# A nanobody against the sheet and tail of a sulfur carrier

The binder covers a largely hydrophobic patch of β-sheet on the eukaryotic molybdopterin synthase sulfur carrier subunit, along with a loop at the edge of that sheet and the nearby C-terminal tail. It is a nanobody of 125 residues that meets this surface mainly through its CDR2 and CDR3 loops.

Target sequence: MQIKVLYFAKSREVAGVNEQTFELGDGAHTEDLLAQIIAAHPALDSVMKTCVFALNQEYVRPQDKEALKDGDEVAIIPPLSGG

Starting nanobody: QVQLVESGGGSVQAGGSLRLSCAASGQTSSLGMMGWFRQAPGKEREGVAALLTEYGVTYYADSVKGRFTVSLDNAKNTVYLQMNSLKPEDTALYYCAALEDWYGFDLDEEDFYYWGQGTQVTVSA

In silico complex, binder last:
């Protein structure tokens, strides 16, 4: 299945791209995607600890195992800090 | 500072709909998250729905998913809660709440700095 990841603010700066498509096996969950994101962008590991993750614009916690579907969109949104 | 004023509460029969509004005034550009809590008689106050004001990302309690929709009109600094397919267990005092800096997206009332007075929603069988 293909998942599109959108990077915003600090996560975009660290990733160096606005978006990226990941290929995952059938039955993958959000935790599998997060592992692949960190493998692709190791500097995001620390940034992502405080990020909000949105699956198709709905909040999911990274520790919650949400099942992914082909064509899903996941946004990586750092917290609003430092005005 | 920020002031929040709720409106739209009332009485409705089960299966009906209501739309709550929460108008924000003051230094509203600093708000990062706005949302709704509710407190039924004899129960603890619980989070219902919220959104991130800049990104439009939403969160819903499991008990209201598919029935309630939270939205924001940035031009009016007003957050709405559209409540459809209402059930008697949705009867509660509904509060608008907001915070400036968010560090996670859960509906922990201790993280919210600004609160409205509440508006009563009563759903009869």
């Amino acid at each position: 299945m293909q998942i599109k990841v959108l990077y915003f603010a600090k996560s975009r700066e660290v990733a160096g791209v606005n978006e990226q498509t990941f290929e995952l096996g059938d039955g993958a969950h959000t935790e599998d995607l997060l592992a692949q994101i960190i493998a692709a962008h190791p500097a995001l590991d620390s940034v992502m600890k405080t990020c909000v993750f949105a699956l198709n614009q709905e909040y999911v916690r990274p520790q919650d195992k949400e099942a992914l579907k082909d064509g899903d969109e996941v946004a990586i949104i750092p917290p609003l800090s430092g005005g | 500072q920020v002031q929040l004023v709720e409106s739209g509460g009332g009485s409705v029969q089960a299966g009906g709909s209501l739309r709550l509004s929460c108008a924000a005034s003051g230094q509203t550009s600093s708000l990062g998250m706005m949302g709704w809590f509710r407190q039924a008689p004899g129960k603890e106050r619980e989070g219902v729905a919220a959104l991130l004001t800049e990104y439009g990302v939403t969160y819903y309690a499991d008990s209201v998913k598919g029935r309630f929709t939270v939205s924001l009109d940035n031009a009016k600094n007003t957050v709405y809660l559209q409540m459809n397919s209402l059930k008697p267990e949705d009867t509660a005092l509904y509060y608008c709440a907001a915070l400036e800096d968010w560090y996670g997206f859960d509906l922990d009332e201790e993280d919210f700095y600004y609160w409205g007075q509440g508006t009563q929603v009563t759903v009869s069988a």

The structures and outcomes below come from a structure prediction model rather than from measurement, and real binding may differ. Residues are numbered sequentially along each chain, not by an antibody scheme. Every change is in the binder, and each variant is compared with its parent, the best design up to that point.

## CDR3 and the target's tail

What happens when T58L in CDR2 is combined with W102L and F105Y in CDR3?

Result: The variant is predicted to diminish binding and is dropped. In the parent, T58 forms backbone hydrogen bonds with target Q57 and Y59, W102 spreads over target V52 and I77 through L80, and F105 rests on target V52 and Y59. The variant cannot be placed reliably, so its contacts are unknown. Leucine may cover too little of the tryptophan's site, but any of the three changes could be responsible.

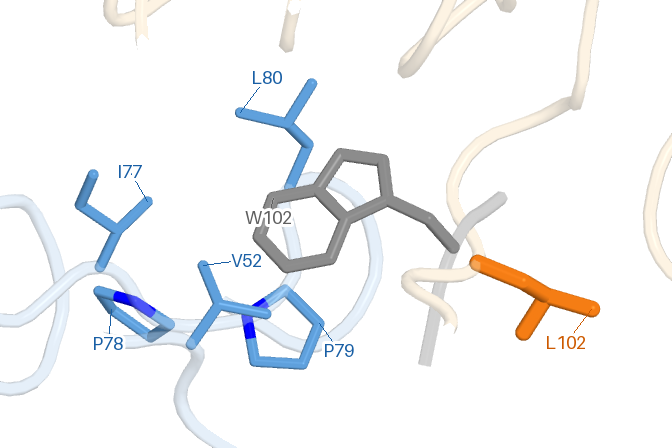
W102L near target V52, I77, P78, P79 and L80, with the old side chain in gray, the new one in orange and target residues in blue. Here and below, any dashes link polar atoms that lie close in one sampled model; the text follows the consensus of the predictions, so the two can differ.

What does F105I in CDR3 do on its own?

Result: It is predicted to be neutral, and the parent stays. Isoleucine meets target V52 and Y59 just as phenylalanine does, which suggests that this hydrophobic contact does not require an aromatic ring.

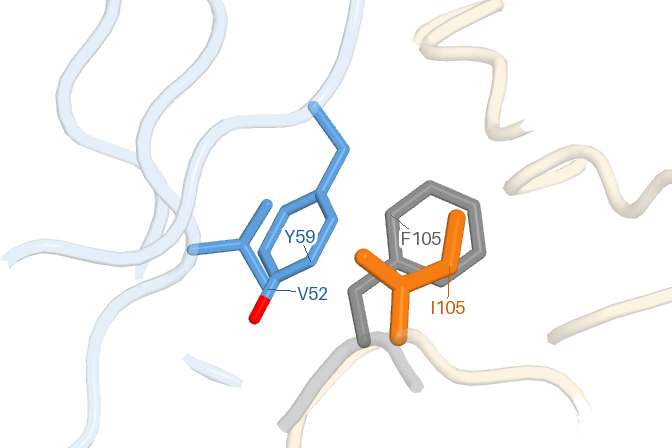
F105I beside target V52 and Y59.

How does F105I fare alongside W102Y and D106T, also in CDR3?

Result: The calculation favors this variant, which becomes the parent. Y102 covers less than tryptophan, keeping target P79 and L80, but adds a backbone hydrogen bond with L80. I105 keeps only target Y59, and position 106 has no lasting contact before or after. Elsewhere, binder L52 now reaches target V52, and binder Y103 reaches target P79. The smaller side chains may let the loop settle differently against the tail.

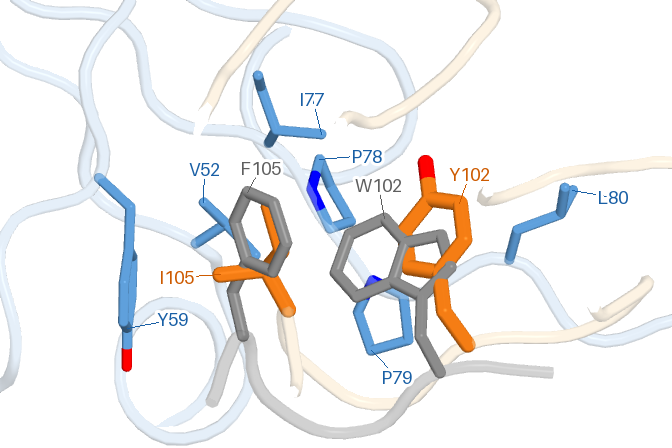
W102Y and F105I among target V52, Y59 and I77 through L80.

What follows from the CDR3 changes E100D, D101A and Y103D?

Result: They are predicted to be deleterious together and are not kept. Position 100 only grazes the tail in either form. D101 lies against target L80 and S81 and hydrogen-bonds to the backbone of G82, whereas alanine retains just the S81 contact. Y103 touches target T50 and P79, and aspartate keeps only P79. Thinner contact is a possible cause, though no one change is isolated.

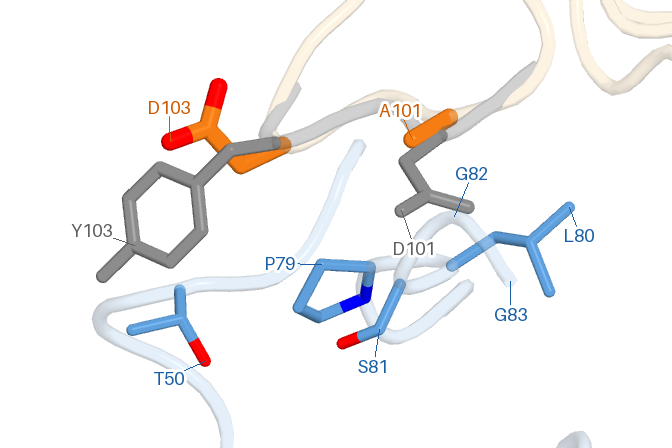
D101A and Y103D with target T50 and P79 through G83.

What is the effect of G104W, in the middle of CDR3?

Result: This change is disfavored by the calculation, so glycine stays. G104 just brushes target V52, and the much larger tryptophan makes only glancing contact with target V52 and Y59. The contacts do not explain the loss. The loop may need a backbone shape that glycine adopts more easily.

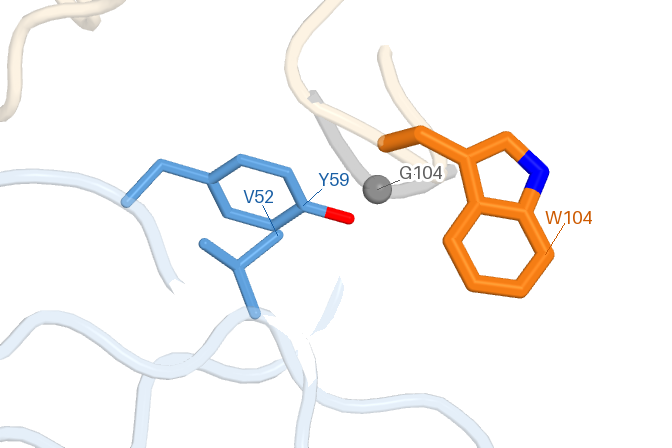
G104W near target V52 and Y59.

## Where the sheet meets the tail

What if V57I in CDR2 accompanies Y102F and Y103D in CDR3?

Result: Binding is predicted to diminish greatly, and the parent is retained. There, V57 sits against target A54 and Y59, Y102 against target P79 and L80, and Y103 against target T50 and P79. The model finds no dependable arrangement for the variant. Isoleucine's extra carbon might crowd the valine's site, but its effect cannot be separated from the others.

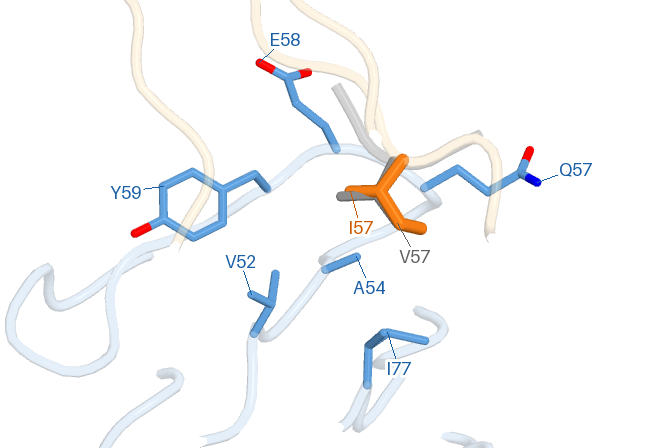
V57I with target V52, A54, Q57, E58, Y59 and I77.

How does Y103D do with D101G and F112Y, all in CDR3?

Result: This combination is predicted to boost binding and is carried forward. G101 gives up the aspartate's hydrogen bond and only skims target L80, S81 and G82. D103 keeps target P79 but loses T50, and position 112 makes no stable contact as either residue. The gains appear in CDR2, where E54 now lies against target F8 and I77, and Y55 reaches target L6. A more flexible CDR3 may let CDR2 sit closer, so lost tail contacts need not be costly.

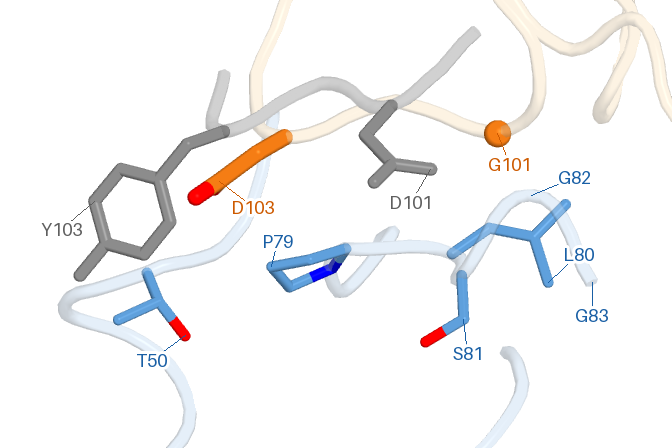
D101G and Y103D beside target T50 and P79 through G83.

What comes of S30R in CDR1, L52F in CDR2 and D103N in CDR3?

Result: The calculation strongly disfavors the variant, and it is set aside. In the parent, S30 grazes target G82, L52 leans on target V52, and D103 meets target P79. The variant's position on the target is too uncertain to give contacts. A rigid phenyl ring may fit poorly in place of leucine, although the bulky arginine or the asparagine could also matter.

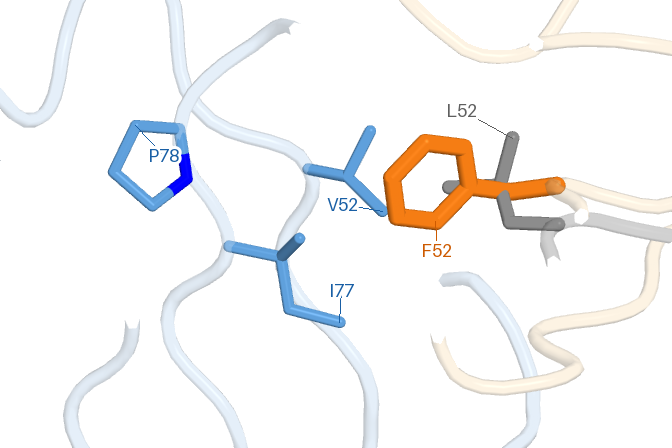
L52F near target V52, I77 and P78.

What does Y102F in CDR3 do when made alone?

Result: It is predicted to be beneficial, giving a new parent. Both rings lie against target I77, P79 and L80, and both residues form the backbone hydrogen bond with L80. Meanwhile, binder E54 loses target F8 and I77, and binder Y55 loses target L6, so the contacts do not account for the gain. One inference is that this nonpolar site suits a ring without a hydroxyl, a group that is costly to remove from water.

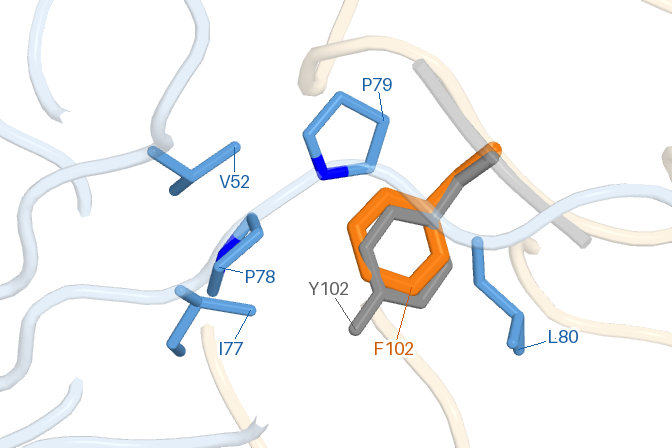
Y102F with target V52 and I77 through L80.

## CDR2 and the target's sheet

What happens with S30G in CDR1 plus Y55N and G56E in CDR2?

Result: The set is predicted to be highly deleterious and is discarded. In the parent, S30 has no persistent contact and G56 lightly touches target Q57. Y55 covers target F8 and I77 and hydrogen-bonds through its backbone to target Q57. No reliable complex emerges for the variant. A small, polar asparagine is unlikely to replace the ring's packing, and glutamate may strain the loop where glycine sits.

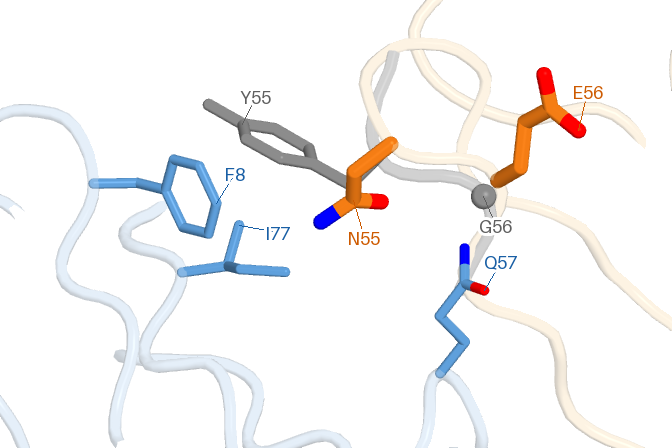
Y55N and G56E near target F8, Q57 and I77, with the variant laid onto the parent's pose.

How do Y55I and T58N in CDR2 fare with I105W in CDR3?

Result: Predicted binding falls steeply, and the parent stands. The changes affect Y55 on target F8 and I77, T58 in its backbone pairing with target Q57 and Y59, and I105 on target Y59. The model cannot settle on a placement for the variant. Isoleucine lacks tyrosine's flat face, asparagine favors an extended backbone less than threonine does, and tryptophan adds bulk, so each is a plausible contributor.

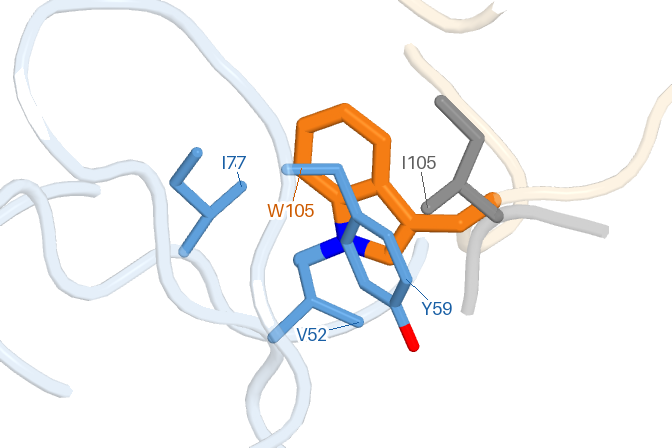
I105W beside target V52, Y59 and I77.

What if two acidic residues become hydrophobic, through E54V in CDR2 and D103I in CDR3?

Result: The pair is favored by the calculation, and both changes are kept. E54 only brushes target L80, whereas V54 nestles against target F8 and I77, a natural setting for a nonpolar side chain. Its neighbor Y55 gains contact with target L6 and Q57 and a hydrogen bond to target E73. I103 trades the aspartate's packing on target P79 for light touches on T50, V52 and P79. The new packing is in CDR2, but neither change is tested alone.

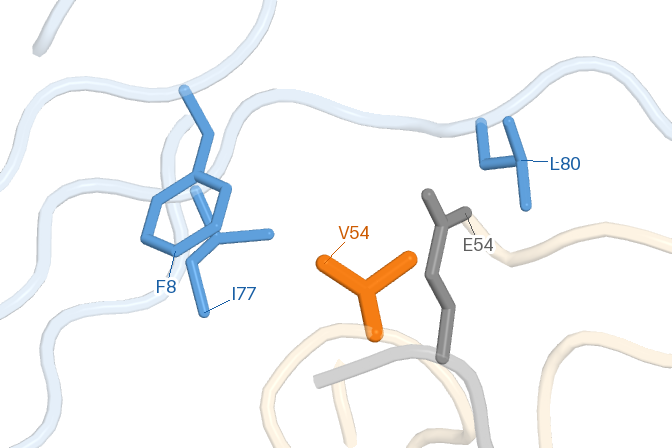
E54V with target F8, I77 and L80.

What do Y55D and G56S in CDR2 do together with G104D in CDR3?

Result: They are predicted to diminish binding sharply and are left behind. The parent's Y55 now contacts target L6, F8, Q57, A75 and I77, with hydrogen bonds to Q57 and E73. G56 and G104 merely graze target Q57 and V52, respectively. The variant has no trustworthy placement. Aspartate at 55 would put a charge on a mostly nonpolar patch, and replacing both glycines may also restrict the loops.

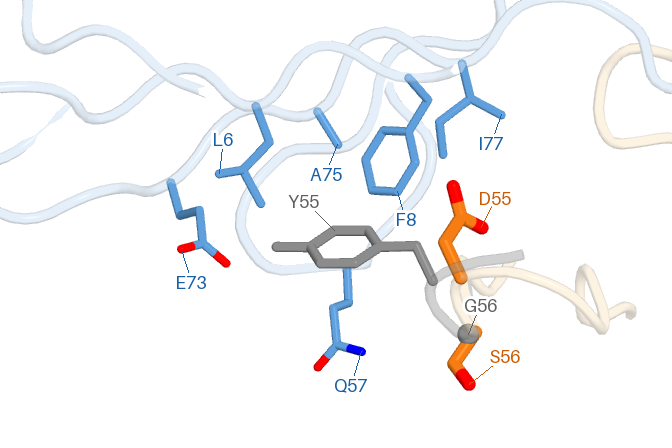
Y55D and G56S among target L6, F8, Q57, E73, A75 and I77, with the variant superimposed on the parent's pose.

## The surface from target Y59 to the tail

What is the effect of Y59W in CDR2 with F102I and G104A in CDR3?

Result: This variant is heavily disfavored by the calculation and is not adopted. Binder W59 still meets target Y59, and A104, like glycine, hardly reaches target V52. The clearest difference is at 102, where isoleucine keeps target L80 but loses I77, P79 and the backbone hydrogen bond. This suggests a need for a ring there, though the other changes may add to the cost.

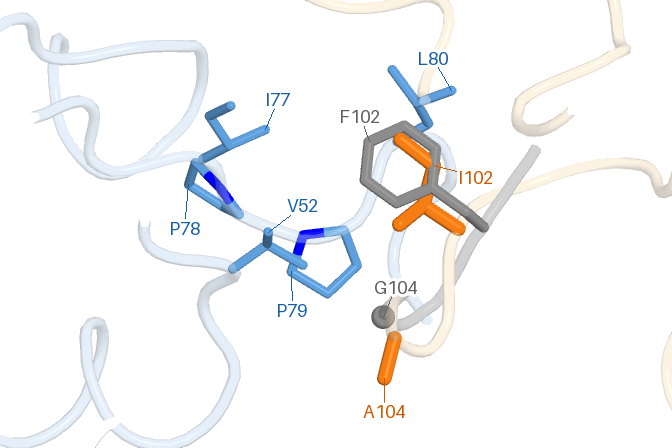
F102I and G104A near target V52 and I77 through L80.

How does CDR3 respond to G101N and F102Y?

Result: The pair is predicted to be strongly deleterious, so the parent remains. Where glycine only skims the tail, N101 lies against target L80 and S81 and hydrogen-bonds to the backbone of G82. Y102 keeps target P79, L80 and its backbone bond but loses I77. The added tail contacts do not translate into a gain, which fits the earlier preference for F102 and a possible benefit from flexibility at 101.

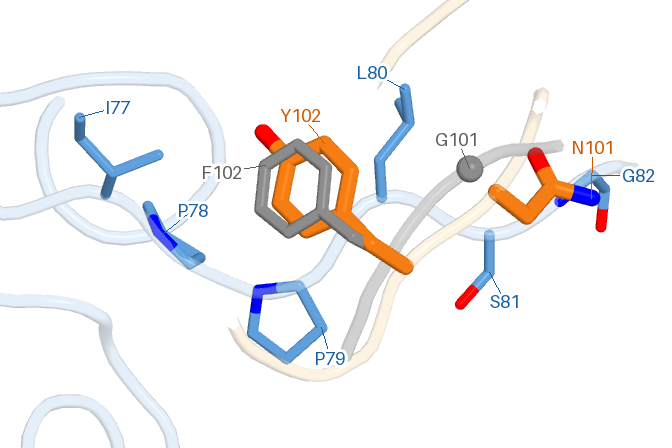
G101N and F102Y along target I77 through G82.

What about E100L and I105W, both in CDR3?

Result: A large drop in binding is predicted, and neither change is kept. Position 100 contacts target G82 before and after, and position 105 likewise stays on target Y59. The contacts leave the result unexplained. Tryptophan may be too bulky, or leucine may be poorly suited to the glutamate's surroundings.

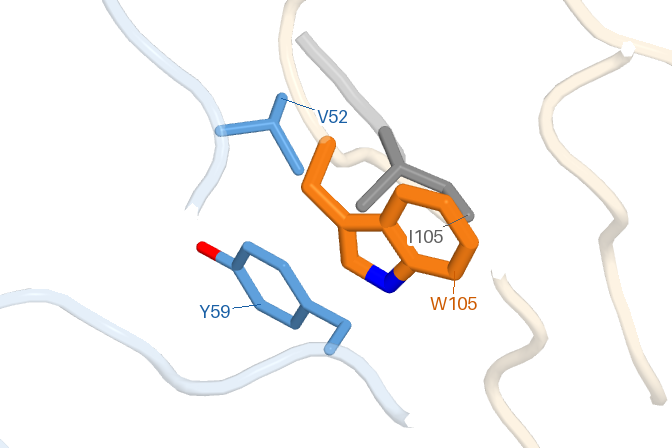
I105W next to target V52 and Y59.

What happens when L52S in CDR2 is paired with I105T in CDR3?

Result: The calculation disfavors this variant by a wide margin, and the parent is unchanged. There, L52 rests on target V52 and I105 on target Y59. The model cannot position the variant with confidence. Both replacements are smaller and more polar, so they probably weaken the hydrophobic packing.

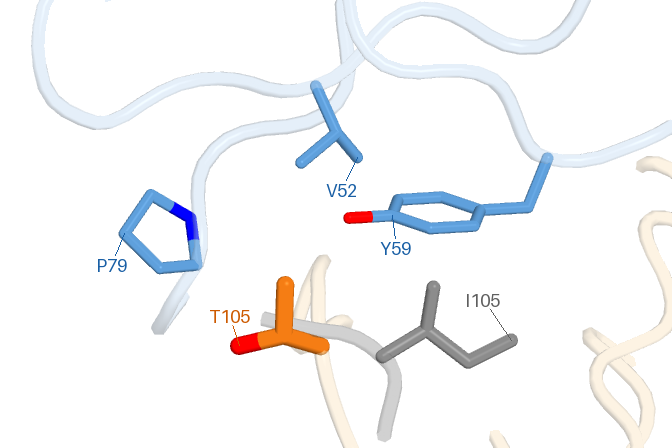
I105T with target V52, Y59 and P79.

## The whole interface

The best design is the parent that arises from E54V and D103I, and it is predicted to bind far better than the starting nanobody. Relative to the start it carries E54V, D101G, W102F, Y103I, F105I, D106T and F112Y, and its interface is modelled with confidence.

Final nanobody: QVQLVESGGGSVQAGGSLRLSCAASGQTSSLGMMGWFRQAPGKEREGVAALLTVYGVTYYADSVKGRFTVSLDNAKNTVYLQMNSLKPEDTALYYCAALEGFIGITLDEEDYYYWGQGTQVTVSA

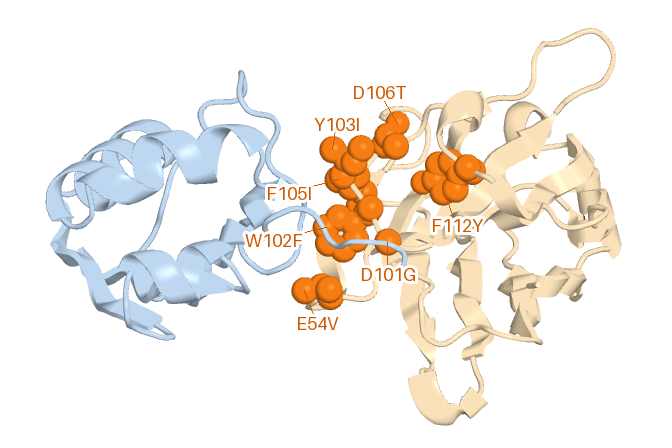
The final complex, with the target in pale blue, the binder in pale orange and side chains that differ from the start as orange spheres.

On the sheet, the predictions favor hydrophobic cover from CDR2. Binder Y55 spans the patch around target F8 and I77 and hydrogen-bonds to target E73, with the small, nonpolar V54 beside it. Binder L52 covers target V52, and binder V57 covers target A54. Target Y59 is met by binder V57, Y59 and I105, while binder T58 pairs its backbone with target Q57 and Y59. Many of these residues are changed only in combination, so their individual requirements remain tentative.

Along the tail, the predictions favor phenylalanine at binder position 102, lying on target I77, P79 and L80 with a backbone hydrogen bond to L80. They also favor glycine at 104, probably glycine at 101, and a medium-sized hydrophobic residue at 105. They argue against small polar residues at 52, 55 and 105, tryptophan at 104 or 105, and loss of the ring at 55 or 102. Extra hydrogen bonds to the end of the tail are no guarantee of better predicted binding.